Scientist: The target is a Nudix hydrolase domain-containing protein from Bacillota, and the binder is an antibody Fv.

Target: MKYIMMNMVRILNGSQVVVLDKKKKWGWEGLTFPGGKVEPNESFVDAAIREVKEETNLDINKLVLNGVIQWVDLTRDETQVGLLYTTKNVNGKLVEENREGKLFWCDYNEFIDMDGKSDSMADILTIFNGENTEIVKYYENDKEVKKTILSRNEG

Starting Fv: VH: QVQLVQSGAEVKKPGASVKVSCKGSGYTFDDYEIHWVRQAPGQRLEWIGEINPESGFAYYNQKFKGRVTLTVDISASTAYMELSSLRSEDTAVYYCARFELLRKSEPGFDVWGQGTLVTVSS VL: DVVMTQSPLSLPVTPGEPASISCRSSQSLLYFWGYGSLNWYLQKPGQSPQLLIYGISNRASGVPDRFSGSGSGTDFTLKISRVEAEDVGVYYCMQSTGKVSTFGQGTKVEIK

Modelled complex:
Amino acid sequence: MKYIMMNMVRILNGSQVVVLDKKKKWGWEGLTFPGGKVEPNESFVDAAIREVKEETNLDINKLVLNGVIQWVDLTRDETQVGLLYTTKNVNGKLVEENREGKLFWCDYNEFIDMDGKSDSMADILTIFNGENTEIVKYYENDKEVKKTILSRNEG
Amino acid sequence: QVQLVQSGAEVKKPGASVKVSCKGSGYTFDDYEIHWVRQAPGQRLEWIGEINPESGFAYYNQKFKGRVTLTVDISASTAYMELSSLRSEDTAVYYCARFELLRKSEPGFDVWGQGTLVTVSS
Amino acid sequence: DVVMTQSPLSLPVTPGEPASISCRSSQSLLYFWGYGSLNWYLQKPGQSPQLLIYGISNRASGVPDRFSGSGSGTDFTLKISRVEAEDVGVYYCMQSTGKVSTFGQGTKVEIK
């Protein structure tokens, strides 16, 4: 079993959130939040700060861990673990595009109601909104076959 | 009938610049990224960078550190690669190739240009 | 950068014989959803490269079924079940999971 440690950061400034409209070639196309892989010898927080700087040109600090999501690939014997952070402490000017797609500030409530979010984003948002602390999604032959949820009030 | 046609061979002196064109035909040009790859004599293929024709956004191999510029002219269905401050080791065949943005069925360079020989000599 | 290492670098074959080309990456090429991080290209003499295999094991359009790809993690293989005269050229593996896409050294397949 191989694990890939990933991060995702909800970057807030007032009522606005940073949104990435991710290109189809990366397999997770659609509206999502910035994030990426944890590299060797990085702390999880340092990896998240680095990925945000690389992807958005924004400087962030004071990250709060909201919870974790796992994508378990039963066919390939691999698991991706997403560490989900929020920050309200952001400086710099958002770039309008990176290699992964287009970036913009969006009203958070408008974002919640938008169509075209990436796969798993609905589940991820339940962790960011405080309903759940952990979600595990199981895949066989590229299809979700099982999901387990740890609710904040029931865990 | 889908093809990428590149501009002709160039001979340049060290320190000069070269601009290679790549014209797409037979397909919807802005559905595909254009990637640039070079091959020095007897050497492996080397990736230079990519450009999204819809947005004009380009991403570069850091090895070329500010010497390469990728652009597109959508109305002409043509991509361009400009390489500046040429050195003798930049002597190579330069290829353009397309990569589909909208489909997942063939995530690779399915169509290549014929190549453009750039020779850098004093 | 992810370093791609091919072996052998030269592969003389008799037509009708099988051939096998190895490609090793310096880092794992794990992909979510199996999107192609490893492709195989053939460059025939005097031609531009052409796509053979994408996403480790999928044949590109028009590629005969005598070509197959396999592997995972850091170790990948291209097999030709019966080499034909038209298969001569240099074979390259390529990865796209890192910040910079990189190619192997190439394996020259030629008729003995």

What does the site offer?

Colleague: A lysine-rich stretch, Lys22 to Lys25, leads into Trp26 and Trp28. Nearby strands present hydrophobic Met6, Met8 and Trp71, and another loop carries Glu97 and Arg99. No binder here has been made or tested; structures and outcomes alike are predictions. Numbering is sequential along each chain. Binder residues are marked HC (heavy chain) or LC (light chain), and unmarked residues are the target's.

Scientist: What does LC Tyr31 to Val do?

Colleague: It ranks about the same, so the parent sequence stays. The tyrosine only grazes Trp26 and Gln80, and the valine just brushes Glu78.

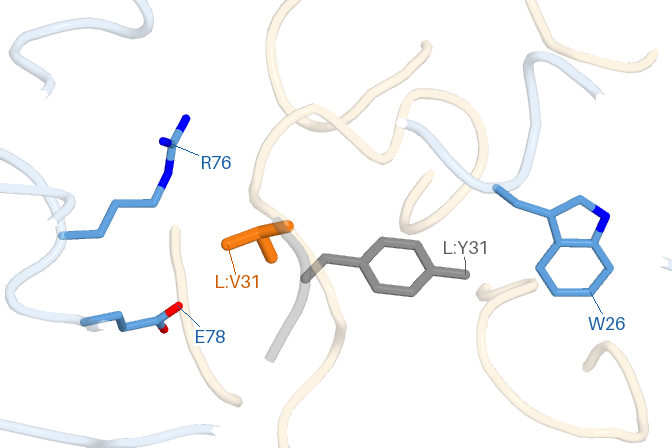
LC Tyr31 to Val, with the old side chain gray, the new one orange, and target Trp26, Arg76 and Glu78 blue. In every panel, a dashed line is a polar contact in that particular model; some don't hold up in repeat predictions, and the text doesn't count them.

Scientist: And LC Tyr35 to Ser, also in CDR-L1?

Colleague: Predicted affinity is essentially unchanged, and the replacement is not kept. Serine gives up Gly27 but still lies against Trp26, suggesting the ring is dispensable.

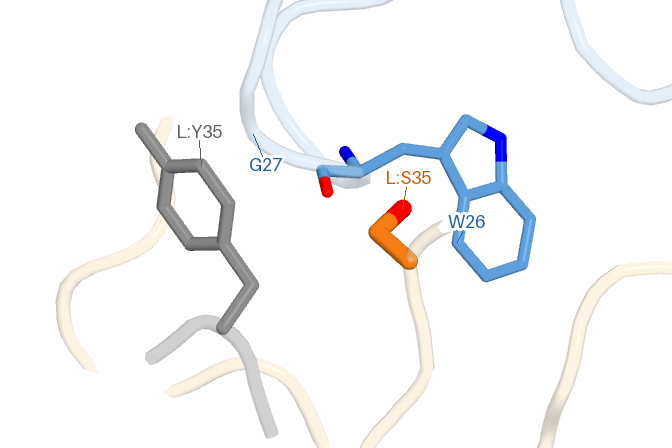
LC Tyr35 to Ser near target Trp26 and Gly27, with the old binder overlaid on the new pose.

Scientist: LC Leu30 to Pro?

Colleague: It ranks about level, leaving the parent sequence in place. Proline keeps Ile4 but loses Glu78. LC Tyr31 gains a backbone hydrogen bond to Gln80, while some packing on Trp71 and Arg99 disappears.

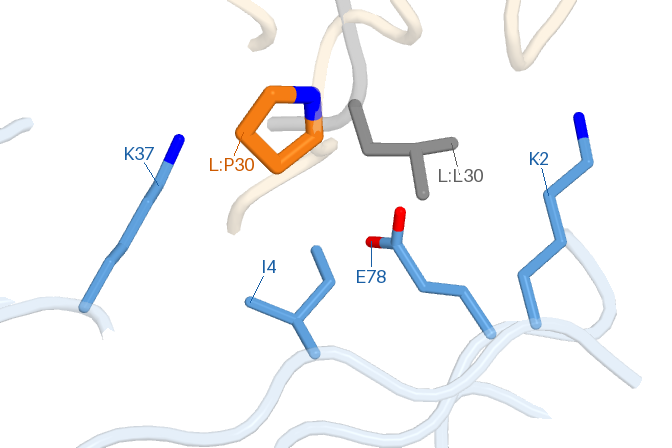
LC Leu30 to Pro near target Ile4 and Glu78.

Scientist: What about HC Phe99 to Ser, HC Leu101 to Val, LC Tyr35 to Arg and LC Ser101 to Gly?

Colleague: That variant ranks lower and is dropped. The three shortened residues lose their contacts, notably HC Phe99's packing against Lys25. LC Arg35 keeps only Trp26, and the pose shifts. No single replacement can be blamed.

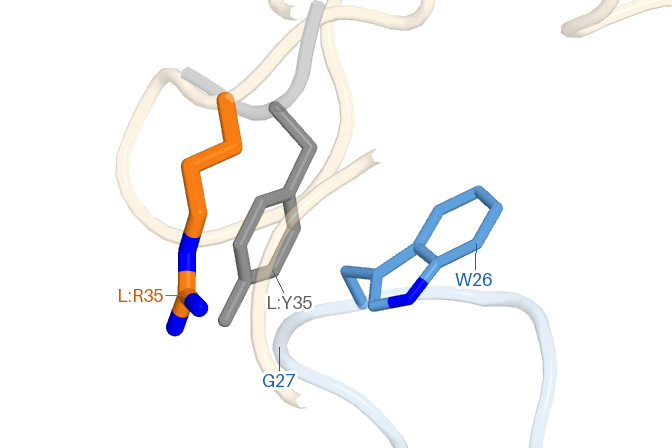
LC Tyr35 to Arg beside target Trp26 and Gly27.

Scientist: HC Glu50 to Trp?

Colleague: A large predicted loss, so glutamate stays. This CDR-H2 residue forms salt bridges with Lys25 and Arg99, which a bulky neutral ring cannot replace. That is the likely cause, though the variant's pose is too uncertain to interpret.

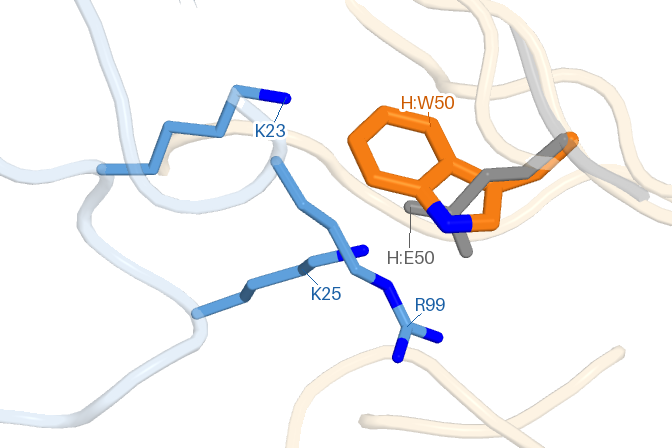
HC Glu50 to Trp, overlaid on the earlier pose near target Lys23, Lys25 and Arg99.

Scientist: How about LC Tyr31 to Arg, LC Trp33 to Phe and LC Gly34 to Glu?

Colleague: This ranks higher and becomes the parent sequence. LC Trp33 rests on Trp28 and Tyr139, whereas the smaller phenylalanine reaches Met6, Asn7, Met8, Trp28, Gly35 and Trp71, with backbone hydrogen bonds to Lys22 and Gln80. LC Arg31 trades glancing contacts for a salt bridge with Asp142. These gains may outweigh like charges meeting: LC Arg31 near Arg76, and LC Glu34 near Glu100.

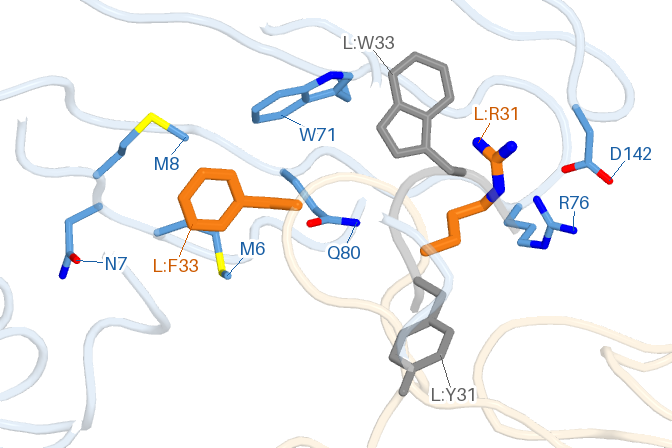
LC Trp33 to Phe and LC Tyr31 to Arg near target Met6, Met8, Trp71 and Asp142, with the old binder overlaid on the new pose.

Scientist: HC Asp30 to Thr, HC Phe99 to Asp, LC Tyr35 to Gly and LC Gly98 to Pro?

Colleague: A predicted gain, and all four carry forward. HC Asp99 turns packing against Lys25 into a salt bridge, and LC Gly35 exchanges ring packing for a backbone hydrogen bond with Trp26. Where glycine hardly engages, LC Pro98 presses against Trp26 and Glu100, its backbone bonding to Arg99, although LC Lys99 loses such a bond. HC position 30 has no lasting contact either way. The credit remains shared.

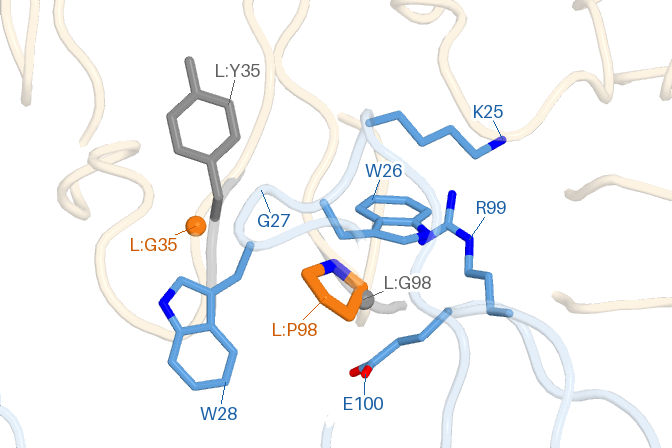
LC Tyr35 to Gly and LC Gly98 to Pro near target Trp26, Arg99 and Glu100.

Scientist: What comes of HC Ser55 to Thr, HC Arg103 to Asn and LC Arg31 to His?

Colleague: The variant is inferior by the score and is set aside. HC Thr55 preserves the hydrogen bond to Glu97, but HC Asn103 loses the Asp21 salt bridge. LC Arg31, which in this parent bonds to the Lys25 backbone, gives way to a histidine that merely skims Trp26 and Trp28. Either missing arginine could matter.

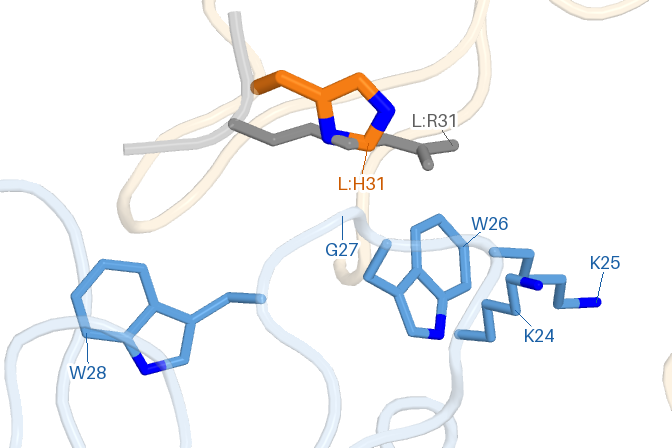
LC Arg31 to His beside target Lys25, Trp26 and Trp28.

Scientist: HC Lys104 to Gly?

Colleague: Predicted affinity is higher, and glycine is kept. The lysine only brushes Lys24, whereas glycine pairs backbone to backbone with Lys23. LC Ser96 also gains hydrogen bonds to Trp26. Added flexibility and less positive charge plausibly let CDR-H3 settle against the target's lysines.

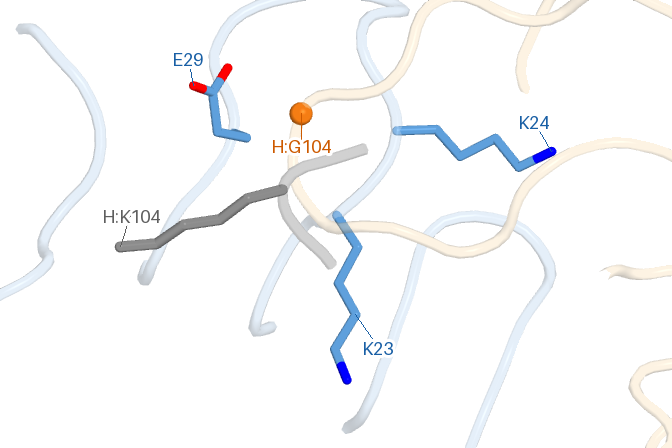
HC Lys104 to Gly near target Lys23, Lys24 and Glu29.

Scientist: And LC Ser101 to Asp, in CDR-L3?

Colleague: It is superior by the score and joins the parent sequence. A hydrogen bond to Arg99 becomes a salt bridge, so complementary charge probably explains the gain.

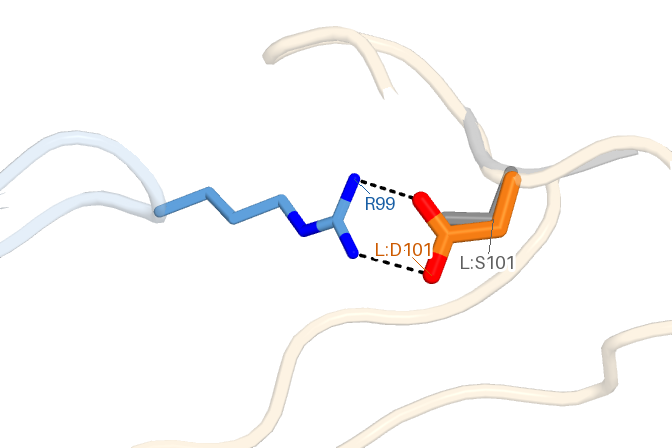
LC Ser101 to Asp beside target Arg99.

Scientist: HC Ser105 to Glu, LC Leu30 to Tyr and LC Phe33 to Trp?

Colleague: Together they rank lower, and none is kept. CDR-H3 loses its backbone bonds to Lys23 and Lys25. LC Tyr30 leaves Asp73 and Glu78 for Ile4 and Gln80. LC Trp33 still reaches the methionines, but both LC positions lose backbone bonds to Gln80.

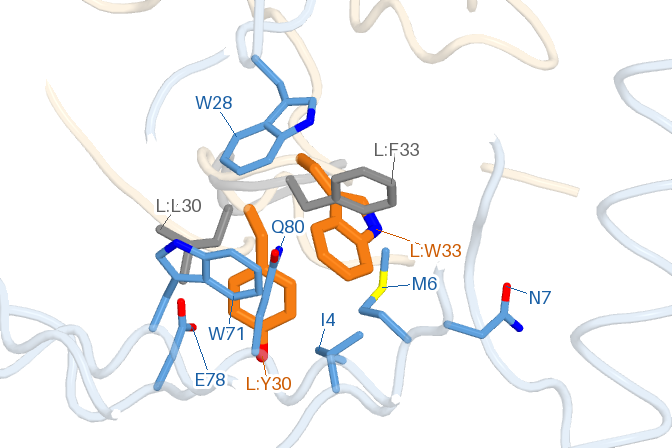
LC Phe33 to Trp and LC Leu30 to Tyr near target Ile4, Met6, Trp71 and Gln80.

Scientist: What about HC Glu33 to Asp, HC Phe57 to Thr, HC Gly104 to Gln and LC Val100 to Gln?

Colleague: Predicted affinity is far lower, so the parent stands. HC Gln104 loses the Lys23 backbone bond, HC Thr57 loses packing on Asn98, and HC Asp33 pairs with Lys23 instead of Lys24. LC position 100 remains marginal. The individual costs cannot be separated.

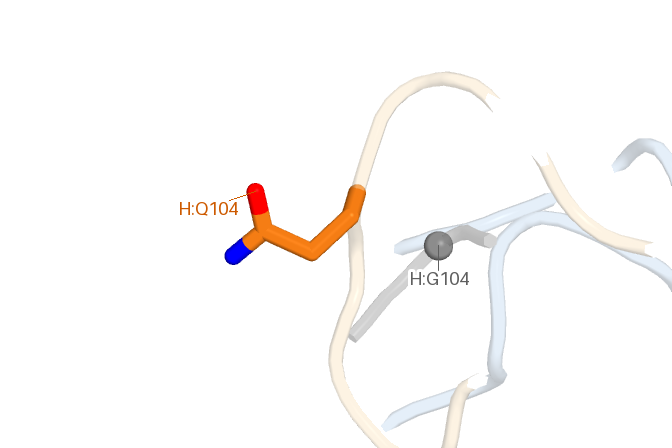
HC Gly104 to Gln, with the old binder overlaid on the new pose and no target residue near enough to draw.

Scientist: HC Arg103 to Glu?

Colleague: A predicted loss, so arginine stays. Glutamate rests against Lys24 but gives up the Asp21 salt bridge and a hydrogen bond to the Lys22 backbone. Despite the surrounding lysines, this position appears to suit a positive partner for Asp21.

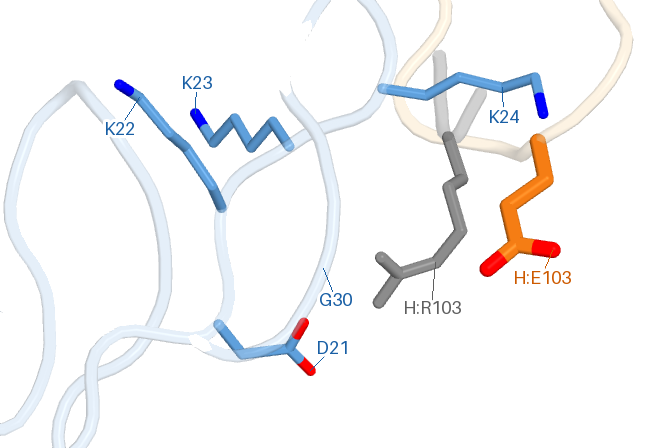
HC Arg103 to Glu near target Asp21, Lys22, Lys23 and Lys24.

Scientist: HC Ser105 to Tyr, HC Pro107 to Met, LC Arg31 to Trp and LC Phe33 to Glu?

Colleague: The variant ranks far lower and is discarded. HC Tyr105 and LC Trp31 lose bonds to the Lys25 backbone, and HC Met107 leaves Trp26. LC Glu33 gains a salt bridge with Lys22, but placing its charge among hydrophobic residues may be costly.

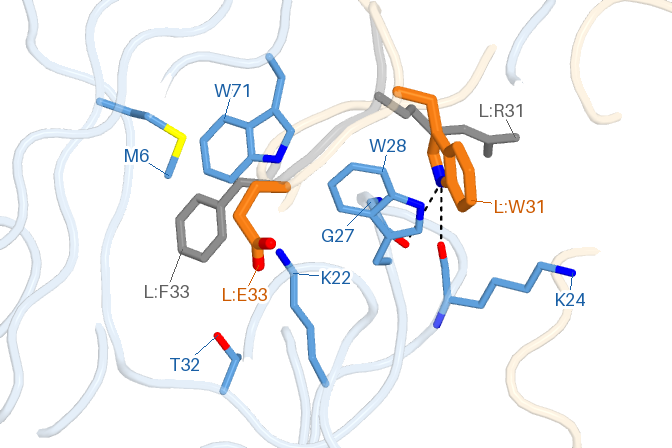
LC Phe33 to Glu and LC Arg31 to Trp near target Met6, Lys22, Trp28 and Trp71.

Scientist: How does HC Asn52 to Asp fare?

Colleague: It is inferior by the score and is not adopted. Asparagine donates a hydrogen bond to Glu97, while the similarly shaped aspartate presumably repels it. HC Gly104's backbone bond to Lys23 also disappears.

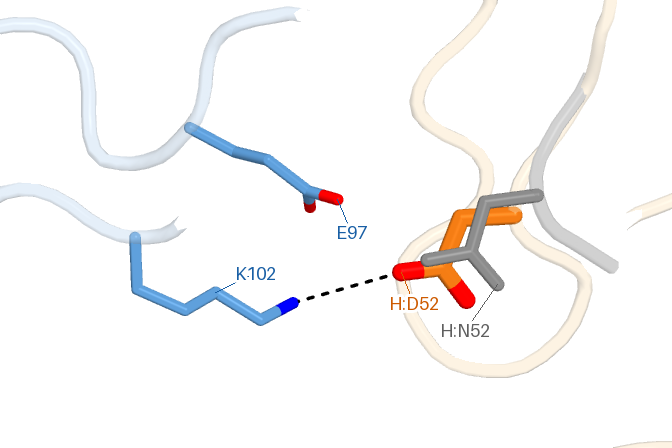
HC Asn52 to Asp near target Glu97 and Lys102.

Scientist: HC Gly104 to Lys, LC Arg31 to Tyr, LC Phe33 to Trp and LC Glu34 to Gly?

Colleague: Restoring these starting residues brings a large predicted loss, so the parent remains. The pose shifts, and these positions lose hydrogen bonds to Lys22, Lys23, Lys25 and Gln80, consistent with the earlier gains in the opposite direction.

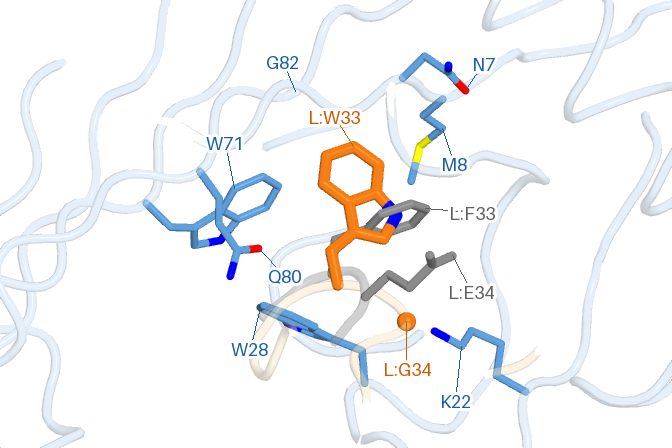
LC Phe33 to Trp and LC Glu34 to Gly near target Met8, Lys22, Trp71 and Gln80.

Scientist: LC Leu30 to Val, LC Glu34 to Arg and LC Gly35 to Tyr?

Colleague: This ranks far lower and is not retained. LC Val30 swaps Asp73 and Glu78 for Ile4, and both it and LC Arg34 lose backbone bonds to Gln80. The arginine also approaches Lys22, probably unfavorably. LC Tyr35 keeps the Trp26 backbone bond and adds packing on Arg76.

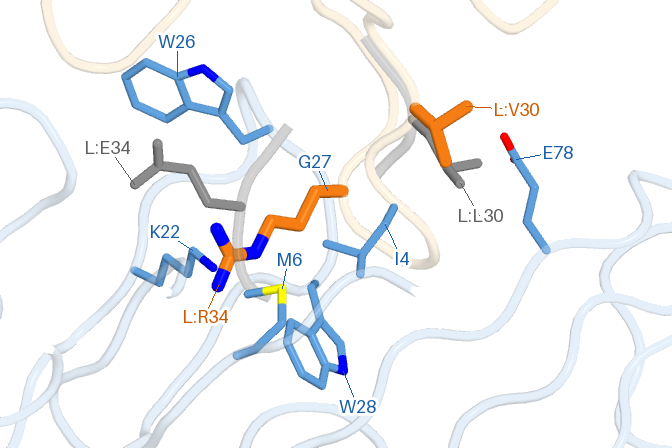
LC Glu34 to Arg and LC Leu30 to Val near target Ile4, Lys22 and Glu78, with the old binder overlaid on the new pose.

Scientist: Which design is best overall?

Colleague: The parent sequence established by LC Ser101 to Asp: VH: QVQLVQSGAEVKKPGASVKVSCKGSGYTFTDYEIHWVRQAPGQRLEWIGEINPESGFAYYNQKFKGRVTLTVDISASTAYMELSSLRSEDTAVYYCARDELLRGSEPGFDVWGQGTLVTVSS VL: DVVMTQSPLSLPVTPGEPASISCRSSQSLLRFFEGGSLNWYLQKPGQSPQLLIYGISNRASGVPDRFSGSGSGTDFTLKISRVEAEDVGVYYCMQSTPKVDTFGQGTKVEIK

It also carries HC Thr30, HC Asp99, HC Gly104, LC Arg31, LC Phe33, LC Glu34, LC Gly35 and LC Pro98. It ranks far higher than the start, and its interface is predicted with confidence.

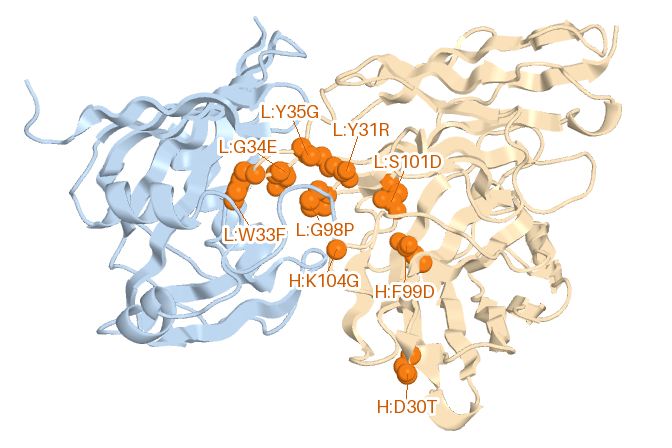
The whole final complex, with the target pale blue, the binder pale orange and side chains differing from the start as orange spheres.

Scientist: So what does this target want from a binder?

Colleague: The predictions favor charges matched locally: acidic HC Glu33 and HC Asp99 at the lysine stretch, HC Glu50 and LC Asp101 at Arg99, and basic HC Arg103 at Asp21. Beside Glu97, they favor neutral hydrogen-bond donors such as HC Asn52 and HC Ser55.

They also favor close backbone pairing from Lys23 to Trp26, through small residues at HC Gly104, HC Ser105 and LC Gly35, supported by LC Arg31's side chain. Nonpolar packing comes from LC Phe33 against Met6, Met8 and Trp71, neighboring LC Leu30 and LC Phe32, and HC Pro107 and LC Pro98 against Trp26. Many of these preferences rest on grouped replacements or contacts alone, so they are less certain.

The predictions most directly disfavor tryptophan at HC 50, acids at HC 52 or HC 103, and lysine at HC 104. More tentatively, they argue against extra bulk or an acid at LC 33, and positive charge at LC 34.